# Mutating an antibody Fv against the ribonuclease P protein

The target is the protein component of ribonuclease P, the enzyme that trims precursor tRNAs, from a bacterium of the Terrabacteria group. The site combines a strand and its adjoining loop with a helical surface rich in charged residues.

Target: MKKQYRVKKSEEIEKIIKEKNYKSNPYLTLYKRNNTETGHFRYAISVGKKIGNAVERNRIKRLITAVIDNLSIDLDSSTDVFIIARVQIKELSYDELKKQLEYLFRKQKLIKGEKNG

Starting antibody: VH: QVQLEQSGAEVKKPGSSVKVSCKASGPPLRNHLVSWVRQAPGQGLEWMGRINAYYGTTNYAQKFQGRVTFTADKSTATSYMELRSLKSEDTAVYYCARPGYGTEHFGLDVWGLGTTVTVSS VL: DIVMTQSPLSLPVIPGEPASISCRSSQSPPDPNIESSLDWYLQKPGQSPQLLIYLDFYRASGVPDRFSGSGSGTDFTLTISRVEAEDVGVYYCLQNHGDSPSTFGGGTKLEIK

Predicted complex (target, then binder):
Amino acid sequence: MKKQYRVKKSEEIEKIIKEKNYKSNPYLTLYKRNNTETGHFRYAISVGKKIGNAVERNRIKRLITAVIDNLSIDLDSSTDVFIIARVQIKELSYDELKKQLEYLFRKQKLIKGEKNG
Amino acid sequence: QVQLEQSGAEVKKPGSSVKVSCKASGPPLRNHLVSWVRQAPGQGLEWMGRINAYYGTTNYAQKFQGRVTFTADKSTATSYMELRSLKSEDTAVYYCARPGYGTEHFGLDVWGLGTTVTVSS
Amino acid sequence: DIVMTQSPLSLPVIPGEPASISCRSSQSPPDPNIESSLDWYLQKPGQSPQLLIYLDFYRASGVPDRFSGSGSGTDFTLTISRVEAEDVGVYYCLQNHGDSPSTFGGGTKLEIK
């Protein structure tokens, strides 16, 4: 995933959180914020220390990144998201995580084809 | 294919308890969730609760809170549902169910055949 | 616990025609930010229930594509684009909401006219 698809600055992540527009399930919390300035989807990922050691946290971050890379062409280009991993995410495989992320993206109306007619 | 093997039919007196077992057989599942569902004669499905067999955490429907206990034995791949202080209204088929491979850990894809529990005075 | 209301209770259908079954939550989820999902199950006569749809939209493995799920919020629909004789049975929705108890709808009996 190219660097331009990441939200890196703390103040930008804080703007996403302050919108308080999110959905949670046992595995993930997904915040969103409209952003028409970039012309493409952007994201940030948080995997907290409750999840595990650095190796486990990096594994989970890589899984989430791989899923987003796989979904990116279908995602709404005018949105920033912040994705927070929850402890039970460790129970998920790649395909299961992909399904859960895709489902949350649909619930947040981030999948392009589903807006339309 | 994963199958859920439930213990046999039981006839119980009011006030007693019943313990139904549910053993997973076949290739291991990675999820640890087991749900219990019952169906009284001529009635619909009623969700009783769920256990995460790995963490031991349980979630019971309010109607059964205080009367039901779920347990699990990971070494035998067996889950148990114990319903206490039985009443005639507890006469039902009791199913265990869990997510399988085809739902990627979501939705109750694998069901037992059910255990008939009859409570008669 | 959330109450799920299904309609209709009985649904006679001519083979080859479409059918729709509705499932409605009596209240908003306790925490609107915790995701809720809906499953659909079919119980054929004399059998254990079988999963048709999970996470609102996804068909379980082996389920024909004439079955589809739709809806959001408190209103959900199972659609059968063309009913076949093998579709006879009782359909149930199951709502899931975080760590709250799940609940089944009351069921819809689909019959061939």
């Amino acid at each position: 995933m190219k660097k331009q698809y990441r939200v890196k600055k703390s103040e930008e992540i804080e703007k996403i959180i302050k919108e308080k527009n999110y959905k949670s399930n046992p595995y993930l919390t997904l915040y969103k914020r409209n952003n028409t300035e970039t012309g493409h989807f952007r994201y940030a990922i948080s995997v907290g220390k409750k999840i595990g050691n650095a190796v486990e946290r990096n594994r989970i971050k890589r899984l989430i990144t791989a899923v987003i890379d796989n979904l990116s062409i279908d995602l709404d280009s005018s949105t920033d998201v912040f994705i927070i991993a929850r402890v039970q995410i460790k129970e998920l495989s790649y395909d299961e995580l992909k399904k859960q992320l895709e489902y949350l993206f649909r619930k947040q109306k981030l999948i392009k084809g589903e807006k339309n007619g | 294919q994963v199958q859920l093997e439930q213990s046999g039919a039981e006839v119980k007196k009011p006030g007693s308890s019943v313990k139904v077992s549910c053993k997973a057989s076949g290739p291991p599942l990675r999820n640890h969730l087991v749900s219990w569902v019952r169906q009284a004669p001529g009635q619909g499905l009623e969700w009783m609760g769920r256990i995460n067999a790995y963490y031991g955490t349980t979630n019971y429907a309010q109607k059964f809170q205080g009367r039901v206990t779920f347990t699990a034995d990971k070494s035998t791949a067996t889950s148990y549902m114990e319903l206490r202080s039985l009443k005639s209204e507890d006469t039902a088929v009791y199913y265990c169910a869990r997510p399988g491979y085809g739902t990627e850990h979501f939705g109750l894809d694998v069901w037992g055949l059910g255990t008939t529990v009859t409570v008669s005075s | 616990d959330i109450v799920m209301t299904q309609s209709p209770l009985s649904l006679p259908v001519i083979p080859g025609e479409p059918a729709s079954i509705s499932c409605r939550s009596s209240q908003s989820p306790p925490d609107p930010n915790i995701e809720s999902s809906l499953d659909w199950y079919l119980q054929k006569p004399g059998q254990s229930p079988q999963l048709l749809i999970y996470l609102d939209f996804y068909r379980a493995s082996g389920v024909p594509d004439r079955f589809s799920g739709s809806g959001s919020g408190t209103d959900f629909t199972l659609t059968i684009s063309r009913v076949e004789a093998e579709d006879v049975g009782v359909y149930y929705c199951l709502q899931n909401h975080g760590d709250s108890p799940s609940t089944f709808g009351g069921g819809t009996k689909l019959e061939i006219k």

Structures and outcomes alike are computed, not measured: each effect comes from comparing how predicted interfaces are rated. Numbering is sequential along each chain. Antibody residues are marked heavy or light, and all others belong to the target.

## Step 1: heavy Glu104 to Ile and Phe106 to Val; light Asp56 to Asn

Mutating heavy glutamate 104 to isoleucine, heavy phenylalanine 106 to valine and light aspartate 56 to asparagine is computed to be strongly unfavorable. The starting antibody remains the working design.

Originally, heavy Glu104 and light Asp56 form salt bridges with Lys99 and Lys107 respectively, while heavy Phe106 nestles against Tyr27, Leu92, Glu96 and Gln100. The variant cannot be placed reliably, but removing both charges and the ring plausibly costs electrostatic attraction and packing.

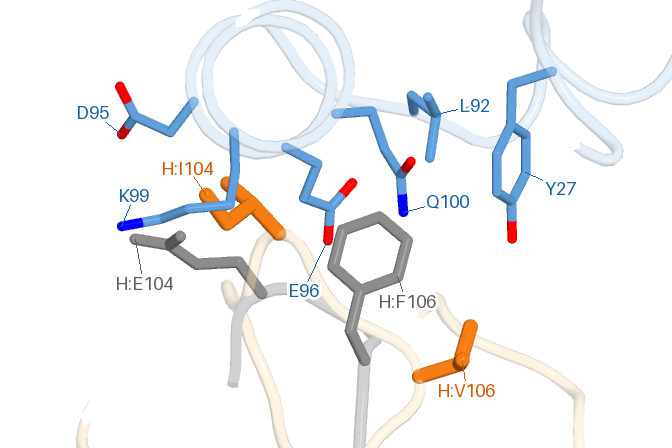
Heavy positions 104 (glutamate to isoleucine) and 106 (phenylalanine to valine) are overlaid on the earlier pose near Tyr27, Glu96 and Lys99, with old side chains gray, new ones orange and target residues blue. Here and below, any dashes link polar atoms that lie close in one sampled model; a bond that most other predictions lack is treated as absent in the text.

## Step 2: heavy Phe106 to Trp; light Leu55 to Pro and Phe57 to Leu

With heavy phenylalanine 106 to tryptophan, light leucine 55 to proline and light phenylalanine 57 to leucine, predicted affinity falls sharply, and the set is dropped.

Both original light residues rest on Tyr103, and light Phe57 also meets Arg106. The new arrangement is uncertain; proline may distort CDR-L2, or tryptophan may crowd the patch around Tyr27.

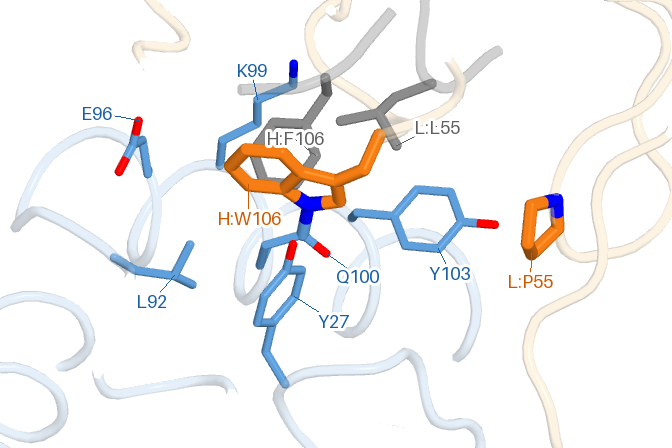
Heavy phenylalanine 106 to tryptophan and light leucine 55 to proline appear with Tyr27, Leu92 and Tyr103.

## Step 3: heavy Arg30 to Lys; light Glu35 to Ile and Tyr58 to Asn

Changing heavy arginine 30 to lysine, light glutamate 35 to isoleucine and light tyrosine 58 to asparagine is expected to reduce affinity. None is kept.

Heavy Arg30 normally hydrogen-bonds to Ser93 and pairs with Glu96. Light Glu35 lies against Leu104 and Lys107, its backbone bonded to that of Ser24, while light Tyr58 spans Lys99 and Arg106. Without a dependable new structure, lost reach and charge complementarity are only possible explanations.

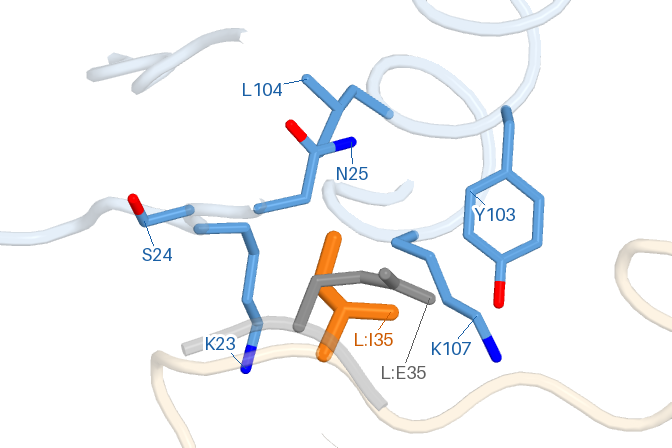
Light glutamate 35 to isoleucine is shown beside Ser24, Leu104 and Lys107.

## Step 4: heavy Tyr55 to Asn; light Glu35 to Ile and Leu55 to Thr

Together, heavy tyrosine 55 to asparagine, light glutamate 35 to isoleucine and light leucine 55 to threonine are predicted to destabilize the complex severely. The working design stands.

Heavy Tyr55 only grazes Glu91, so suspicion falls on the light chain, although the variant's contacts are unresolved. Isoleucine removes an acid near Lys107, and threonine offers Tyr103 less nonpolar surface.

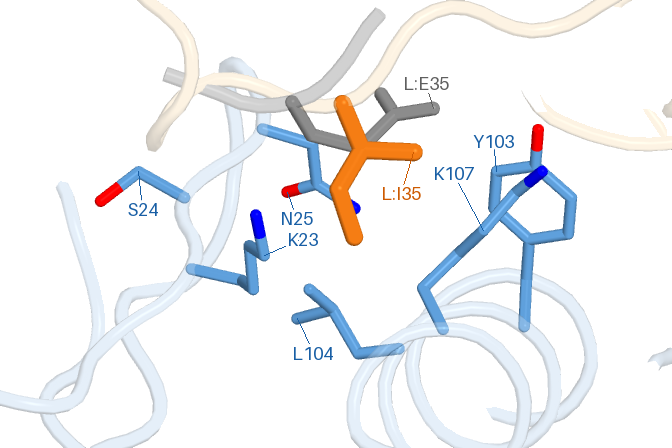
Light glutamate 35 to isoleucine appears with Lys23, Tyr103 and Lys107.

## Step 5: heavy Glu104 to Phe; light Pro32 to Lys and Tyr58 to Asn

After heavy glutamate 104 to phenylalanine, light proline 32 to lysine and light tyrosine 58 to asparagine, predicted affinity falls steeply. These are discarded.

No trustworthy pose emerges. The mutations remove an acid and a ring that contact Lys99, and add positive charge where the light Pro32 backbone bonds to Lys23, possibly inviting repulsion.

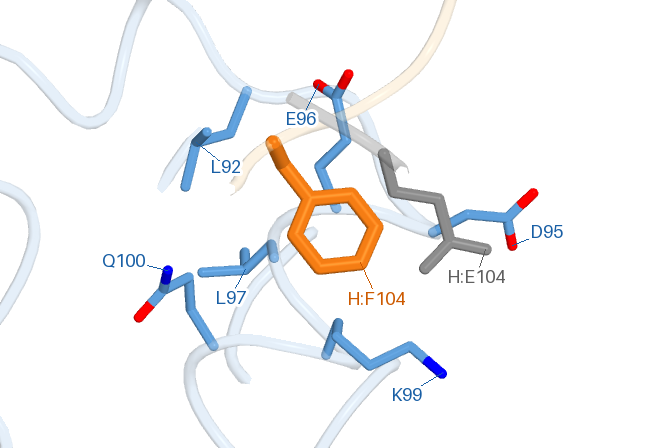
Heavy glutamate 104 to phenylalanine is overlaid on the earlier pose near Glu96 and Lys99.

## Step 6: heavy Thr103 to Pro; light Ile34 to Leu

Mutating heavy threonine 103 to proline and light isoleucine 34 to leucine is computed to be strongly favorable. Both enter the working design.

The threonine has no consistent partner, whereas proline packs against Asp95 and Lys99 and may stiffen CDR-H3. Light Ile34 merely brushes Ser24, while leucine settles against Asn25. This added packing apparently outweighs losing heavy Glu104's contact with Glu96 and light Pro32's bond to Lys23, though neither mutation can take sole credit.

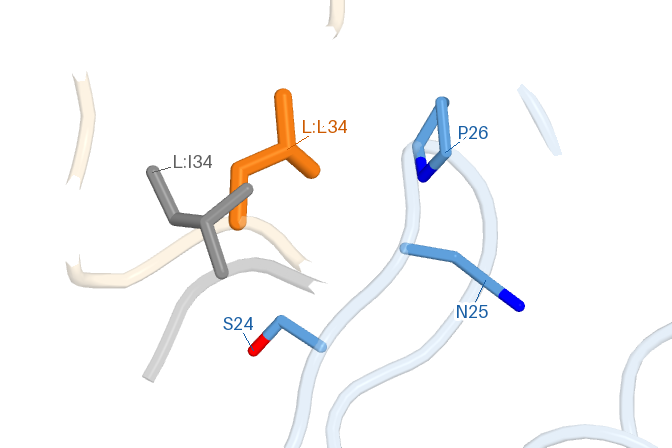
Light isoleucine 34 to leucine is shown with Ser24, Asn25 and Pro26.

## Step 7: heavy Phe106 to His; light Glu35 to Asp and Phe57 to Leu

Combining heavy phenylalanine 106 to histidine, light glutamate 35 to aspartate and light phenylalanine 57 to leucine is expected to reduce affinity greatly. Nothing carries forward.

In the working design, light Glu35 forms salt bridges with Lys23 and Lys107, and light Phe57 covers Tyr103, Arg106 and Lys107. The variant's placement is doubtful, but as in step 2 both phenylalanines are replaced, suggesting that at least one matters.

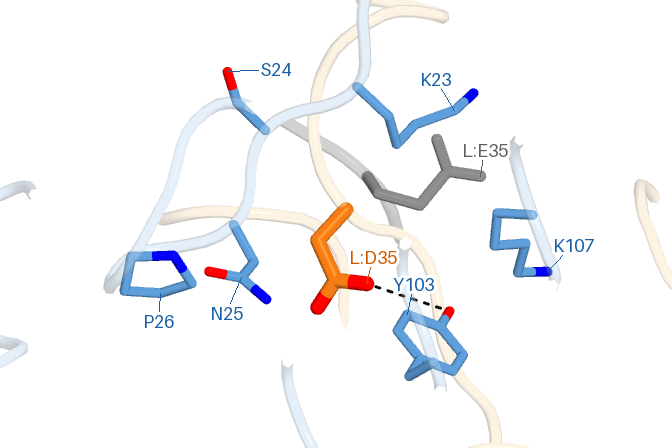
Light glutamate 35 to aspartate appears near Lys23, Ser24 and Lys107.

## Step 8: heavy Thr57 to Asp; light Tyr58 to Phe

Changing heavy threonine 57 to aspartate and light tyrosine 58 to phenylalanine is predicted to destabilize the complex markedly, so the pair is set aside.

Light Phe58 still lies against Lys99, Glu102 and Tyr103, but loses Arg106 and the hydrogen bonds to Glu102 and the Tyr103 backbone. Heavy position 57 has no lasting contact either way. The antibody shifts: light Glu35 gains Asn25 and light Tyr54 bonds to Lys99, but heavy Pro103 loses its packing and heavy His105 its bond to Glu96. This loosening of CDR-H3 may explain the result, whichever mutation causes it.

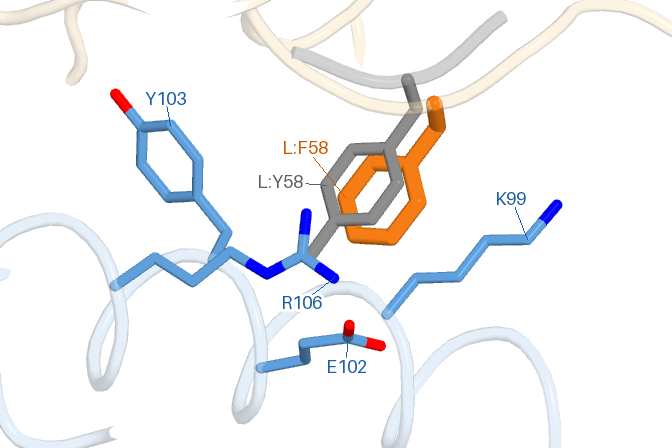
Light tyrosine 58 to phenylalanine is shown with Lys99, Glu102, Tyr103 and Arg106.

## Step 9: heavy Pro103 to Ser; light Ser37 to Asn and Tyr58 to Met

Taken together, heavy proline 103 to serine, light serine 37 to asparagine and light tyrosine 58 to methionine are computed to be highly unfavorable and are not retained.

Light Ser37 only skims Tyr103, but the proline and tyrosine both rest on the helix around Lys99. Flexible replacements might fit less snugly, though the model is too uncertain to show it.

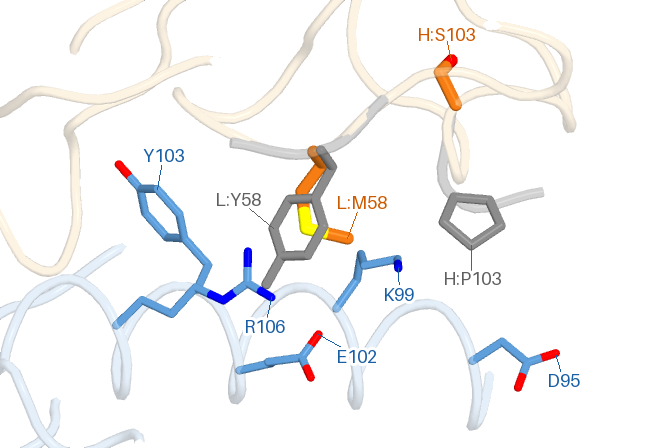
Light tyrosine 58 to methionine and heavy proline 103 to serine are overlaid on the earlier pose near Asp95, Lys99 and Glu102.

## Step 10: heavy Tyr54 to Leu; light Ser36 to Val and Tyr58 to Phe

With heavy tyrosine 54 to leucine, light serine 36 to valine and light tyrosine 58 to phenylalanine, predicted affinity rises. This becomes the working design.

The contacts do not explain the gain. Heavy position 54 still lacks a regular partner, light Val36 keeps serine's backbone bond to Tyr103, and light Phe58 sheds the same interactions as in step 8. The tyrosine hydroxyl thus appears dispensable in this setting.

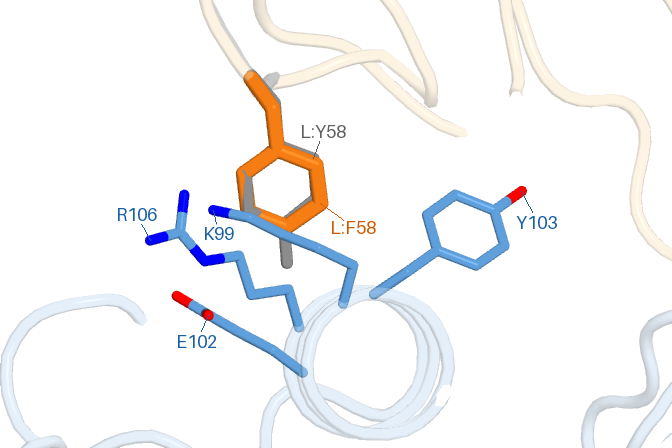
Light tyrosine 58 to phenylalanine appears beside Lys99, Glu102 and Tyr103.

## Step 11: heavy Tyr101 to Pro; light Glu35 to Asp and Asn96 to Arg

Mutating heavy tyrosine 101 to proline, light glutamate 35 to aspartate and light asparagine 96 to arginine is expected to enhance affinity. All are adopted.

The shorter acid gives up Lys23, keeps the Lys107 salt bridge and Ser24 backbone bond, and gains packing and a hydrogen bond with Tyr103. Nearby, light Pro32 regains Lys23, light Val36 switches its backbone bond to Lys107, and light Leu34 withdraws from Ser24 and Asn25. Heavy Phe106 also picks up Lys99. The other mutated positions have no persistent contacts before or after, but could contribute through loop shape.

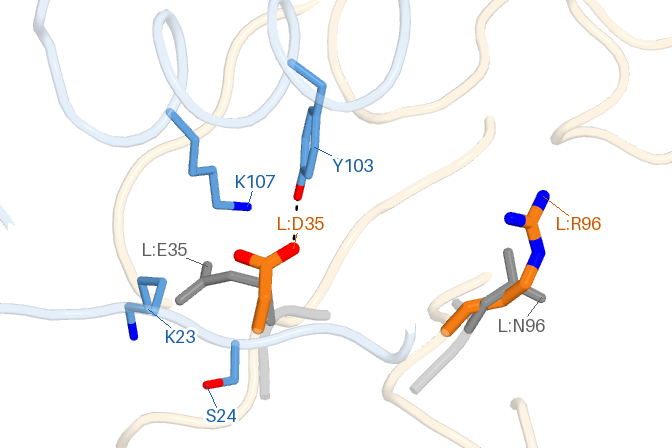
Light glutamate 35 to aspartate and light asparagine 96 to arginine are shown with Ser24, Tyr103 and Lys107.

## Step 12: light Tyr54 to Leu and Gly98 to Lys

Changing light tyrosine 54 to leucine and light glycine 98 to lysine is computed to be very unfavorable. Neither is kept.

The framework tyrosine leans on Lys99, which leucine scarcely reaches. The new lysine packs against Pro26, which glycine only brushes, but brings positive charge close to Arg86, a likely penalty. Heavy Phe106 also loses Lys99, and light Val36 its bond to Lys107.

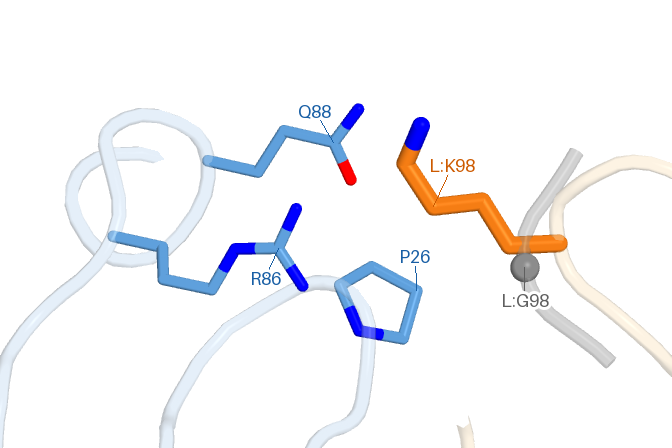
Light glycine 98 to lysine appears with Pro26, Arg86 and Gln88.

## Step 13: light Asn33 to Asp, Ser37 to Met and Phe57 to Arg

After light asparagine 33 to aspartate, light serine 37 to methionine and light phenylalanine 57 to arginine, predicted affinity falls sharply. The working design is unchanged.

Light Asn33 packs against and hydrogen-bonds to Tyr22 while pairing backbones with Ser24, and light Ser37 touches Tyr103. The variant has no convincing placement, but methionine could crowd Tyr103, and arginine could be repelled by Arg106 and Lys107.

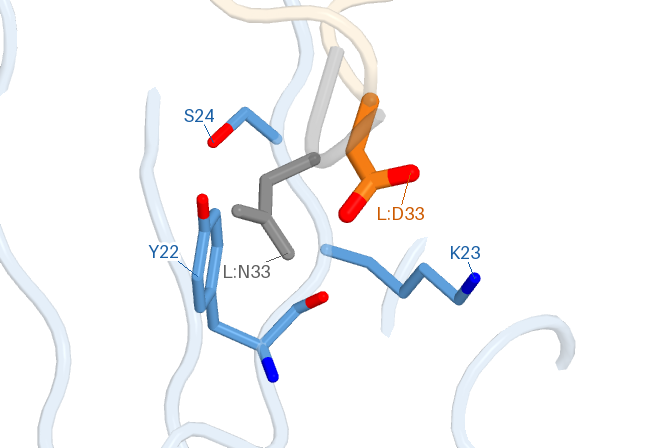
Light asparagine 33 to aspartate is shown beside Tyr22, Lys23 and Ser24.

## Step 14: heavy Glu104 to Leu; light Leu34 to Tyr and Asp35 to Glu

Combining heavy glutamate 104 to leucine, light leucine 34 to tyrosine and light aspartate 35 to glutamate is predicted to destabilize the complex, and the set is dropped.

Replacing largely idle residues, heavy Leu104 engages Glu96 and light Tyr34 covers Ser24 through Pro26. Light Glu35 adds Lys23 and Leu104 but loses aspartate's hydrogen bond to Tyr103. Meanwhile the antibody moves, separating heavy His105 from Glu96 and heavy Phe106 from Leu92, which may outweigh the local gains.

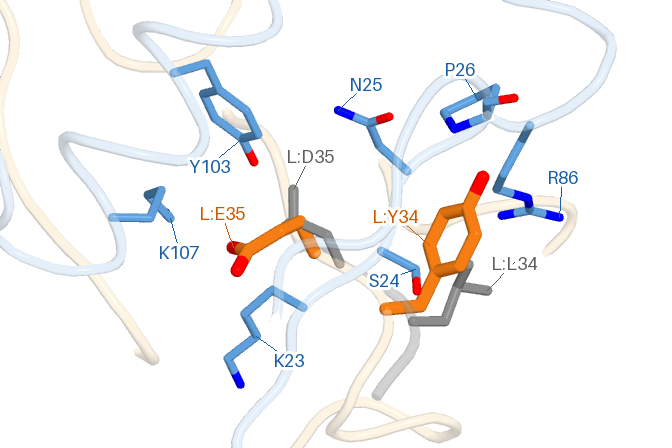
Light aspartate 35 to glutamate and light leucine 34 to tyrosine appear with Ser24, Pro26, Tyr103 and Lys107.

## The resulting design

The best design comes from step 11, includes the mutations of steps 6 and 10, and has a confidently modelled interface with far higher predicted affinity than the start.

Final antibody: VH: QVQLEQSGAEVKKPGSSVKVSCKASGPPLRNHLVSWVRQAPGQGLEWMGRINALYGTTNYAQKFQGRVTFTADKSTATSYMELRSLKSEDTAVYYCARPGPGPEHFGLDVWGLGTTVTVSS VL: DIVMTQSPLSLPVIPGEPASISCRSSQSPPDPNLDVSLDWYLQKPGQSPQLLIYLDFFRASGVPDRFSGSGSGTDFTLTISRVEAEDVGVYYCLQRHGDSPSTFGGGTKLEIK

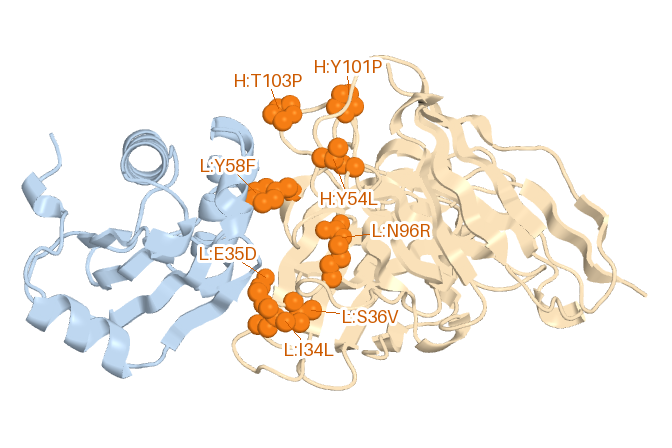
The whole complex shows the target in pale blue, the antibody in pale orange and mutated side chains as orange spheres.

## What this target wants

The predictions favor nonpolar packing along the helix: heavy Pro103 at Asp95, heavy Phe106 between Tyr27 and Gln100, light Tyr54 at Lys99, and light Leu55, Phe57 and Phe58 around Tyr103. They favor acids at light positions 35 and 56 facing Lys107, with heavy Arg30 and His105 as polar partners for Glu96. Along the strand, light Asn33 holds Tyr22, while the CDR-L1 backbone bonds to Lys23 and Ser24.

Because mutations come in groups, individual preferences remain inferences. The predictions argue against giving up the interface's aromatic rings, placing positive charge beside Lys23, Arg86, Arg106 or Lys107, and adding local contacts at the expense of CDR-H3's hold around Glu96.